Designing a minibinder against a DUF1330 domain-containing protein

An arginine on one of the target's helices is the landmark of this site, offering a charged tip for salt bridges and a long hydrocarbon stem for packing. The target is a DUF1330 domain-containing protein, and the starting design is an 89-residue minibinder that meets it with strands and loops. All structures and binding effects described here are computed, not measured.

Target sequence: MTAYGIAHIRPETVNEDVLEYIERIQSTMEPFEGRFLVHGAEVEVMEGPFPGTVVVVGFPDMARARAWYASPAYQALIPLRTRHMAGEVILVEGVPADYDAGRTAAALRAAAGL

Starting design: RELVIPVSREDLLEVGREYREEGQFVDEDSDGNLVFTALDENGRMLLFGEQDPEEETLTVYALAGVSPELRDELFEIVRERIEEVKRRR

In silico complex, binder last:
Amino acid sequence: MTAYGIAHIRPETVNEDVLEYIERIQSTMEPFEGRFLVHGAEVEVMEGPFPGTVVVVGFPDMARARAWYASPAYQALIPLRTRHMAGEVILVEGVPADYDAGRTAAALRAAAGL
Amino acid sequence: RELVIPVSREDLLEVGREYREEGQFVDEDSDGNLVFTALDENGRMLLFGEQDPEEETLTVYALAGVSPELRDELFEIVRERIEEVKRRR
Repeated sequence: MTAYGIAHIRPETVNEDVLEYIERIQSTMEPFEGRFLVHGAEVEVMEGPFPGTVVVVGFPDMARARAWYASPAYQALIPLRTRHMAGEVILVEGVPADYDAGRTAAALRAAAGL
Repeated sequence: RELVIPVSREDLLEVGREYREEGQFVDEDSDGNLVFTALDENGRMLLFGEQDPEEETLTVYALAGVSPELRDELFEIVRERIEEVKRRR
């Protein structure tokens, strides 16, 4: 199943480290078939607050997403981002093509004893 | 600064099933290769590993920011868990 790397990056001032991160990150993803799906497009905040930007990267599966994050090439870039910016980075598995949210609701109802 | 341990595909998959609640995961990529991860209680990745399917060896390393003391402790835990699964088979 498709996996996603998602970053929520708080507001930032452009600097050389951030620019180097942006310039180098894509090449770290390519060996793992990672590709940008969202890269800092303007956020329309429907319910907030939600300051900052969003990055979404897609991978063919969680194994590749995890391998990318752990790779020496990406690990070397992380300080360029974390020295300057607050943010969260997560990896999350997508759903199968036949996903049914009603089954999720039923499972949550049962777990909660409702 | 790596843990290298012999383990079959079947045993490694069993390790992933048995120790999932302890934060150890084994996943199969779309090519069928096995990937090992160990997470802390907050879901942060501490260890990463890959199995060589021809040699049937798992190679594990710690991510940046994991102290050598914690790395060595985690390596011993992983080794013991894999060896226990191997003994049951």

Replacements are always in the binder, and each trial is made from, and compared with, the best design so far.

1. Problem: Binder Phe25 grazes target Arg66, while loop residue Leu63 rests against target Tyr69, Ala70 and Gln75. What follows from F25Y and L63Y? Solution: The pair is predicted to impair binding severely and is dropped. No reliable pose emerges. A ring may be too bulky for the space Leu63 fills, although this trial cannot separate the replacements.

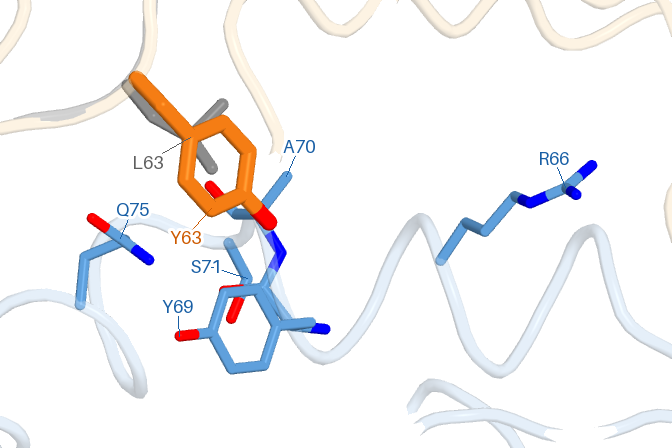
L63Y overlaid on the earlier pose near target Arg66, Tyr69, Ala70 and Gln75, with the old side chain gray, the new one orange and target residues blue. Dashes in these pictures mark polar contacts in a single prediction; a bond that most other predictions lack is treated as absent in the text.

2. Problem: Ser30, in a binder loop, hydrogen-bonds to target Asp61 and Arg64, and Phe25 still brushes target Arg66. How do F25Q and S30Y fare? Solution: Predicted binding is about the same, so the starting design stays. Gln25 gains a hydrogen bond to Arg66, and binder Tyr61 settles against target Ala70, but Tyr30 keeps only the backbone bond to Asp61. Gains and losses may cancel.

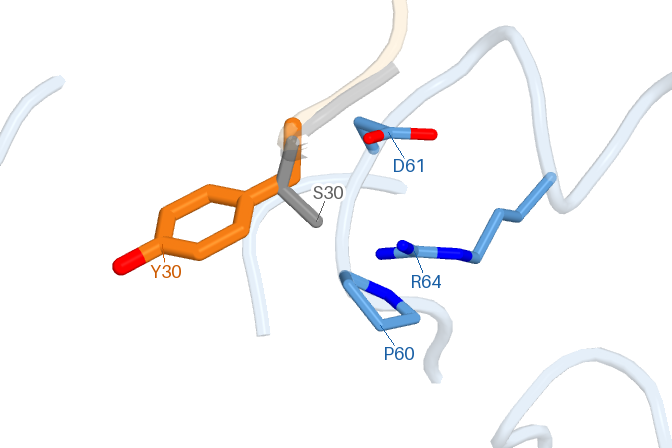
S30Y beside target Pro60, Asp61 and Arg64.

3. Problem: Binder Ala64, in a loop, hydrogen-bonds to target Gln75 through its backbone. What does A64Y do? Solution: It is predicted to improve binding and is kept. Tyr64 retains that bond, lies against target Ile78, Pro79 and Thr82, and hydrogen-bonds to Thr82. Binder Tyr61 also gains packing with target Ala70. Covering a largely nonpolar patch with a polar-tipped ring probably outweighs the accompanying loss of binder Asp27's salt bridge to target Arg66 and Ser30's bonds to target Asp61.

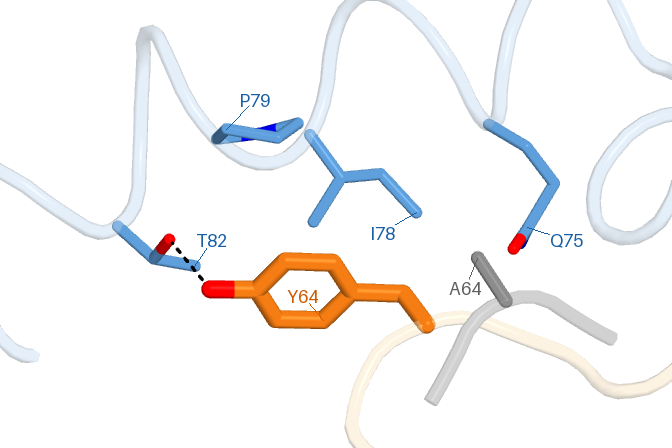
A64Y with target Gln75, Ile78, Pro79 and Thr82.

4. Problem: Phe48, on a binder strand, covers target Arg66, Ala67 and Ala70, while Tyr64 spans target Gln75 to Thr82. What happens with F48A and Y64L? Solution: The variant underperforms badly in silico and is discarded. It has no dependable pose. Both replacements remove a ring from the interface, so lost packing at either could be responsible.

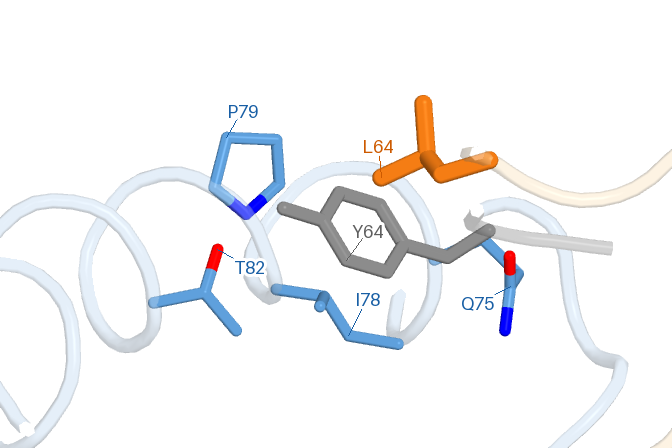
Y64L with target Gln75, Ile78, Pro79 and Thr82.

5. Problem: Binder Ser30 now only skims target Arg64, and Phe48 sits on target Arg66, Ala67 and Ala70. How do S30E and F48Y compare? Solution: Together they outperform the best design so far in silico, and both carry forward. Glu30 lies against Arg64, and Tyr48 preserves the ring's contacts. A longer, acidic side chain plausibly suits the arginine, though no salt bridge appears and neither replacement can be credited alone.

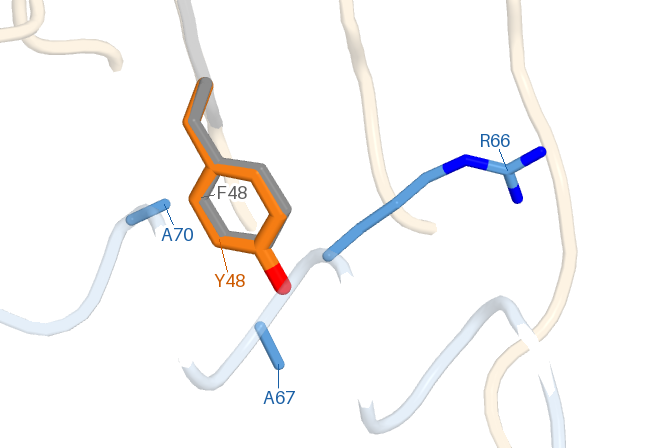
F48Y against target Arg66, Ala67 and Ala70.

6. Problem: Binder strand residue Gln51 has no lasting contact with the target, whereas Tyr64 touches target Gln75, Ile78, Pro79 and Thr82. What comes of Q51Y and Y64I? Solution: They are predicted to impair binding greatly, and neither is kept. The binder cannot be placed with confidence. Isoleucine lacks tyrosine's reach and hydroxyl, a likely cause, but Q51Y may contribute.

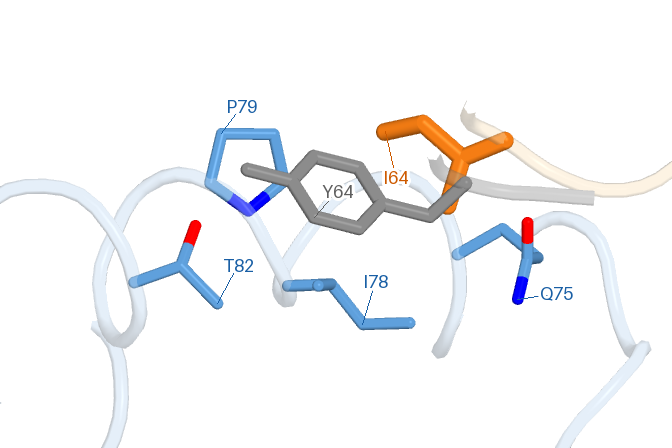
Y64I with target Gln75, Ile78, Pro79 and Thr82.

7. Problem: Binder Tyr64 lies over target Ile78 and Pro79 and bonds to Gln75 and Thr82. What is the effect of Y64M alone? Solution: This replacement underperforms by a wide margin in silico and is set aside. No trustworthy pose remains. A flexible nonpolar chain apparently cannot stand in for the ring and hydroxyl. Lost contacts may not be the whole explanation, since the starting design has a pose with only alanine here.

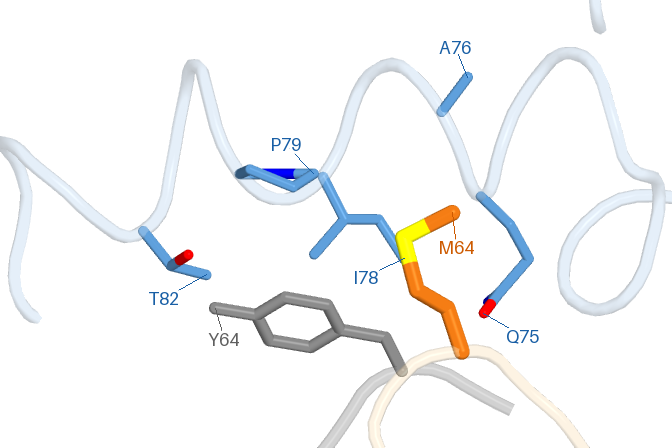
Y64M with target Gln75, Ala76, Ile78, Pro79 and Thr82.

8. Problem: Glu56, on a binder strand, makes no persistent target contact. What does the charge reversal E56R do? Solution: Predicted binding is essentially unchanged, and the replacement is not adopted. Arg56 also stays clear of the target, which probably explains why its charge matters little.

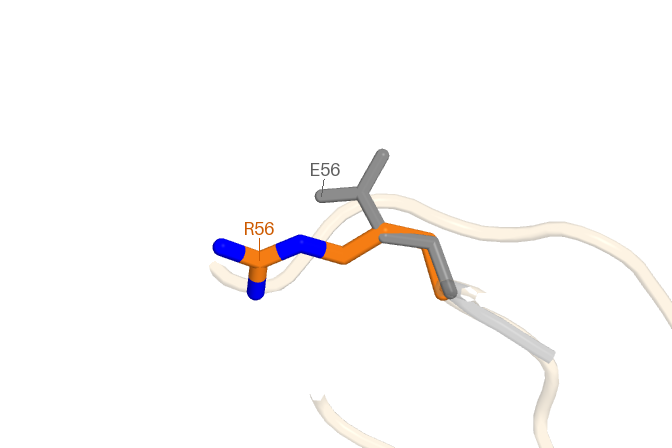
E56R, with no target residue close enough to draw.

9. Problem: Binder strand residue Tyr61 leans on target Ala70 and hydrogen-bonds to its backbone, while Tyr64 covers target Ile78, Pro79 and Thr82. How do Y61M and Y64D fare? Solution: The combination is predicted to impair binding sharply and is rejected. Its pose is uncertain. Methionine has no hydroxyl to offer Ala70, and aspartate brings charge to a mostly nonpolar patch, so either could be at fault.

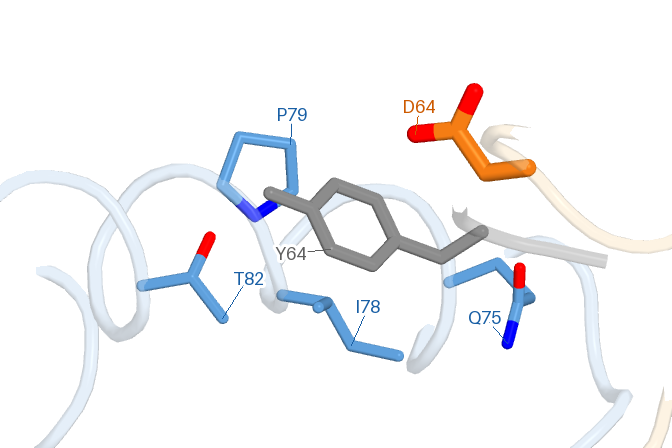
Y64D with target Gln75, Ile78, Pro79 and Thr82.

10. Problem: Binder strand residue Asp27 now just grazes target Arg66, and Leu63 nestles among target Tyr69, Ala70 and Gln75. What results from D27S and L63F? Solution: In silico the variant underperforms heavily, so it goes no further. No convincing pose is found. As in trial 1, a ring at 63 may crowd the site, though removing an acid near Arg66 could also matter.

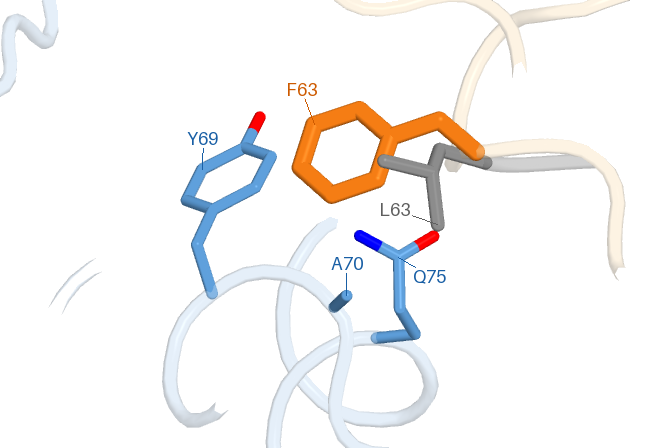
L63F overlaid on the earlier pose near target Tyr69, Ala70 and Gln75.

11. Problem: Neither Leu39, on a binder strand, nor Pro68, in a binder helix, keeps contact with the target. What do L39T and P68D do? Solution: The pair is predicted to improve binding, and both are retained. Neither new residue engages the target, so contacts do not explain the gain. An effect on the binder's own fold is possible.

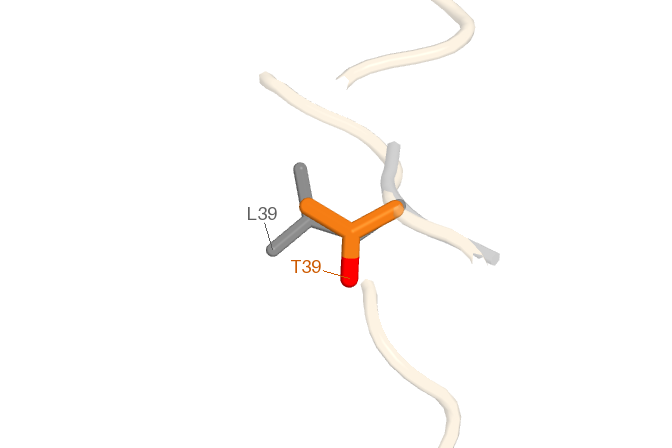
L39T, with no target residue close enough to draw.

12. Problem: Binder loop residue Gly43 and strand residue Gln51 both lack regular target contacts. How do G43R and Q51L perform? Solution: The variant is about level with the best design so far in silico and is not kept. Neither Arg43 nor Leu51 picks up a lasting contact, consistent with the unchanged outcome.

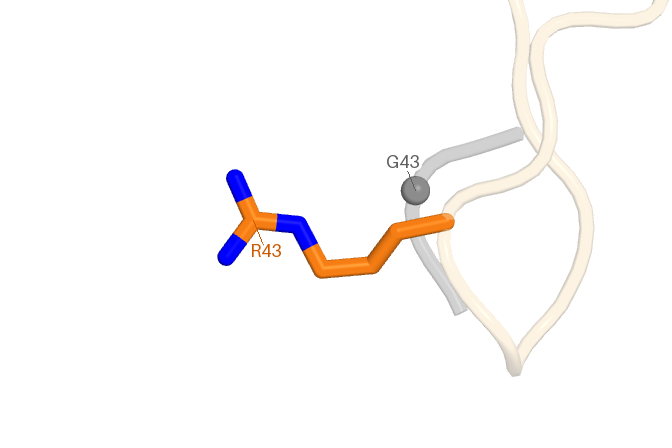
G43R, with no target residue near enough to show.

13. Problem: Binder Phe25 by now has no sustained target contact, and neither does Gly43. What happens when F25Y is paired with G43R? Solution: This design outperforms its parent in silico and becomes the best design so far. Tyr25 stays off the target, while Arg43 comes near target Arg66, normally an unfavorable meeting of positive charges. The contacts leave the gain unexplained. Tolerance of Tyr25 here does make L63Y the likelier culprit in trial 1.

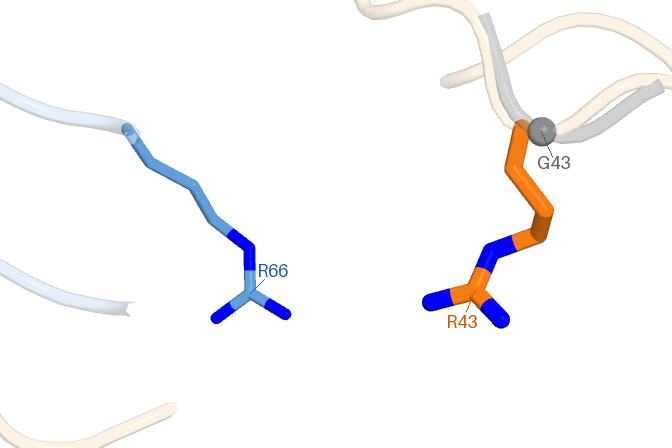
G43R near target Arg66.

14. Problem: Binder Tyr61 touches and bonds to target Ala70, and Tyr64 extends from target Gln75 to Thr82. What follows from Y61Q and Y64T? Solution: They are predicted to impair binding substantially and are dropped. Gln61 keeps the bond to Ala70's backbone but not the packing. Thr64 adds hydrogen bonds to Gln75 and still touches Ile78 and Pro79, yet loses Thr82. Binder Met45 also loses a contact with target Tyr69, and Glu30 approaches the like-charged target Asp61. Extra hydrogen bonds apparently do not make up for the rings' coverage.

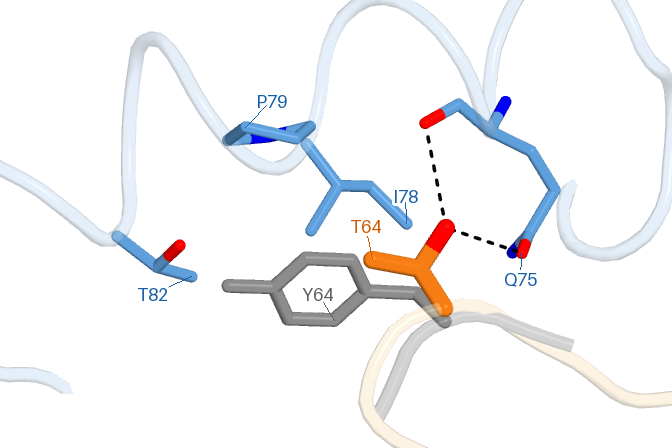
Y64T with target Gln75, Ile78, Pro79 and Thr82.

15. Problem: Binder Arg43 sits near target Arg66, and Tyr48 covers target Arg66, Ala67 and Ala70. How do R43F and Y48V fare? Solution: The variant falls far behind in silico, underperforming the best design so far, and is discarded. No credible pose survives. As with alanine in trial 4, valine is probably too small to replace the ring at 48, though neither is tested alone.

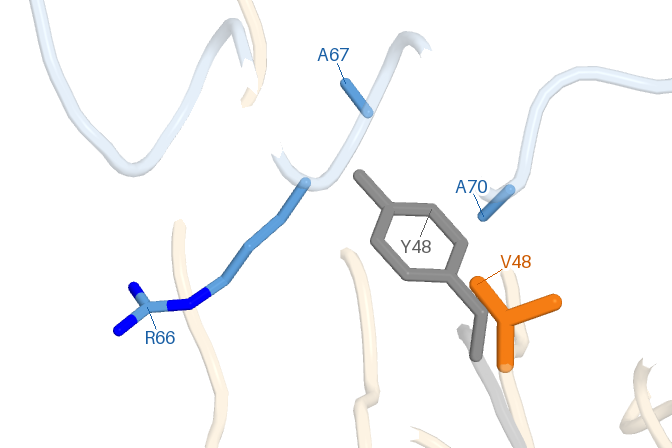
Y48V with target Arg66, Ala67 and Ala70.

16. Problem: Met45, in a binder loop, rests against target Arg66 and Tyr69, while Gln51 stays off the target. What do M45L and Q51Y do? Solution: They are predicted to impair binding greatly and are not kept. Neither new residue holds a target contact, and binder Glu30 leaves target Arg64 and nears the acidic Asp61. Leucine may lack methionine's reach, but Q51Y also appears in the poor variant of trial 6, so the cause remains open.

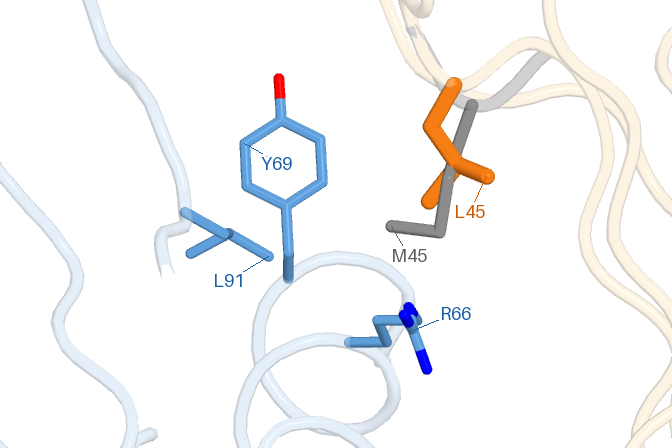
M45L with target Arg66, Tyr69 and Leu91.

The best design overall is that of trial 13, carrying F25Y, S30E, L39T, G43R, F48Y, A64Y and P68D. It far outperforms the starting design in silico, and its interface is predicted with confidence.

Final design: RELVIPVSREDLLEVGREYREEGQYVDEDEDGNLVFTATDENRRMLLYGEQDPEEETLTVYALYGVSDELRDELFEIVRERIEEVKRRR

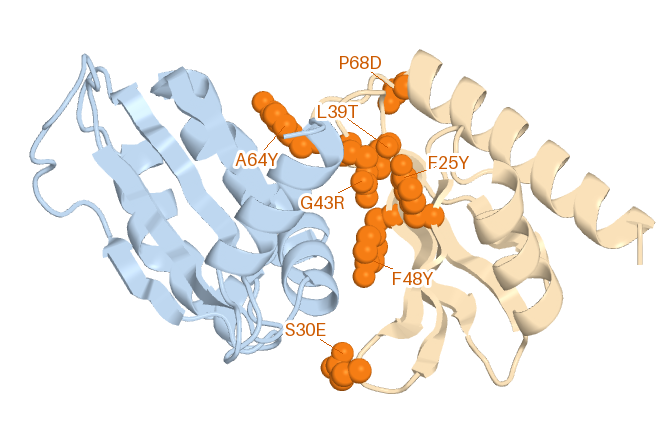
The final complex, with the target pale blue, the binder pale orange and side chains that differ from the start as orange spheres.

The predictions favor a binder that covers this target's helical surface with well-placed rings. The clearest preference is tyrosine at binder position 64, lying over target Ile78, Pro79 and Thr82 and hydrogen-bonding to Thr82 while its backbone holds Gln75. Evidence for the other positions comes from paired replacements. It favors an aromatic ring at 48 over target Arg66, Ala67 and Ala70, tyrosine at 61 against Ala70, leucine at 63 among Tyr69, Ala70 and Gln75, and methionine at 45 against Arg66 and Tyr69. Glutamate at 30 appears to suit target Arg64.

The predictions argue against trading the rings at 48, 61 or 64 for nonaromatic side chains and against putting a ring at 63. Tyrosine at 51 is also suspect. The replacements at 25, 39, 43 and 68 accompany predicted gains that their contacts do not explain, so they offer no general rule about what this target prefers.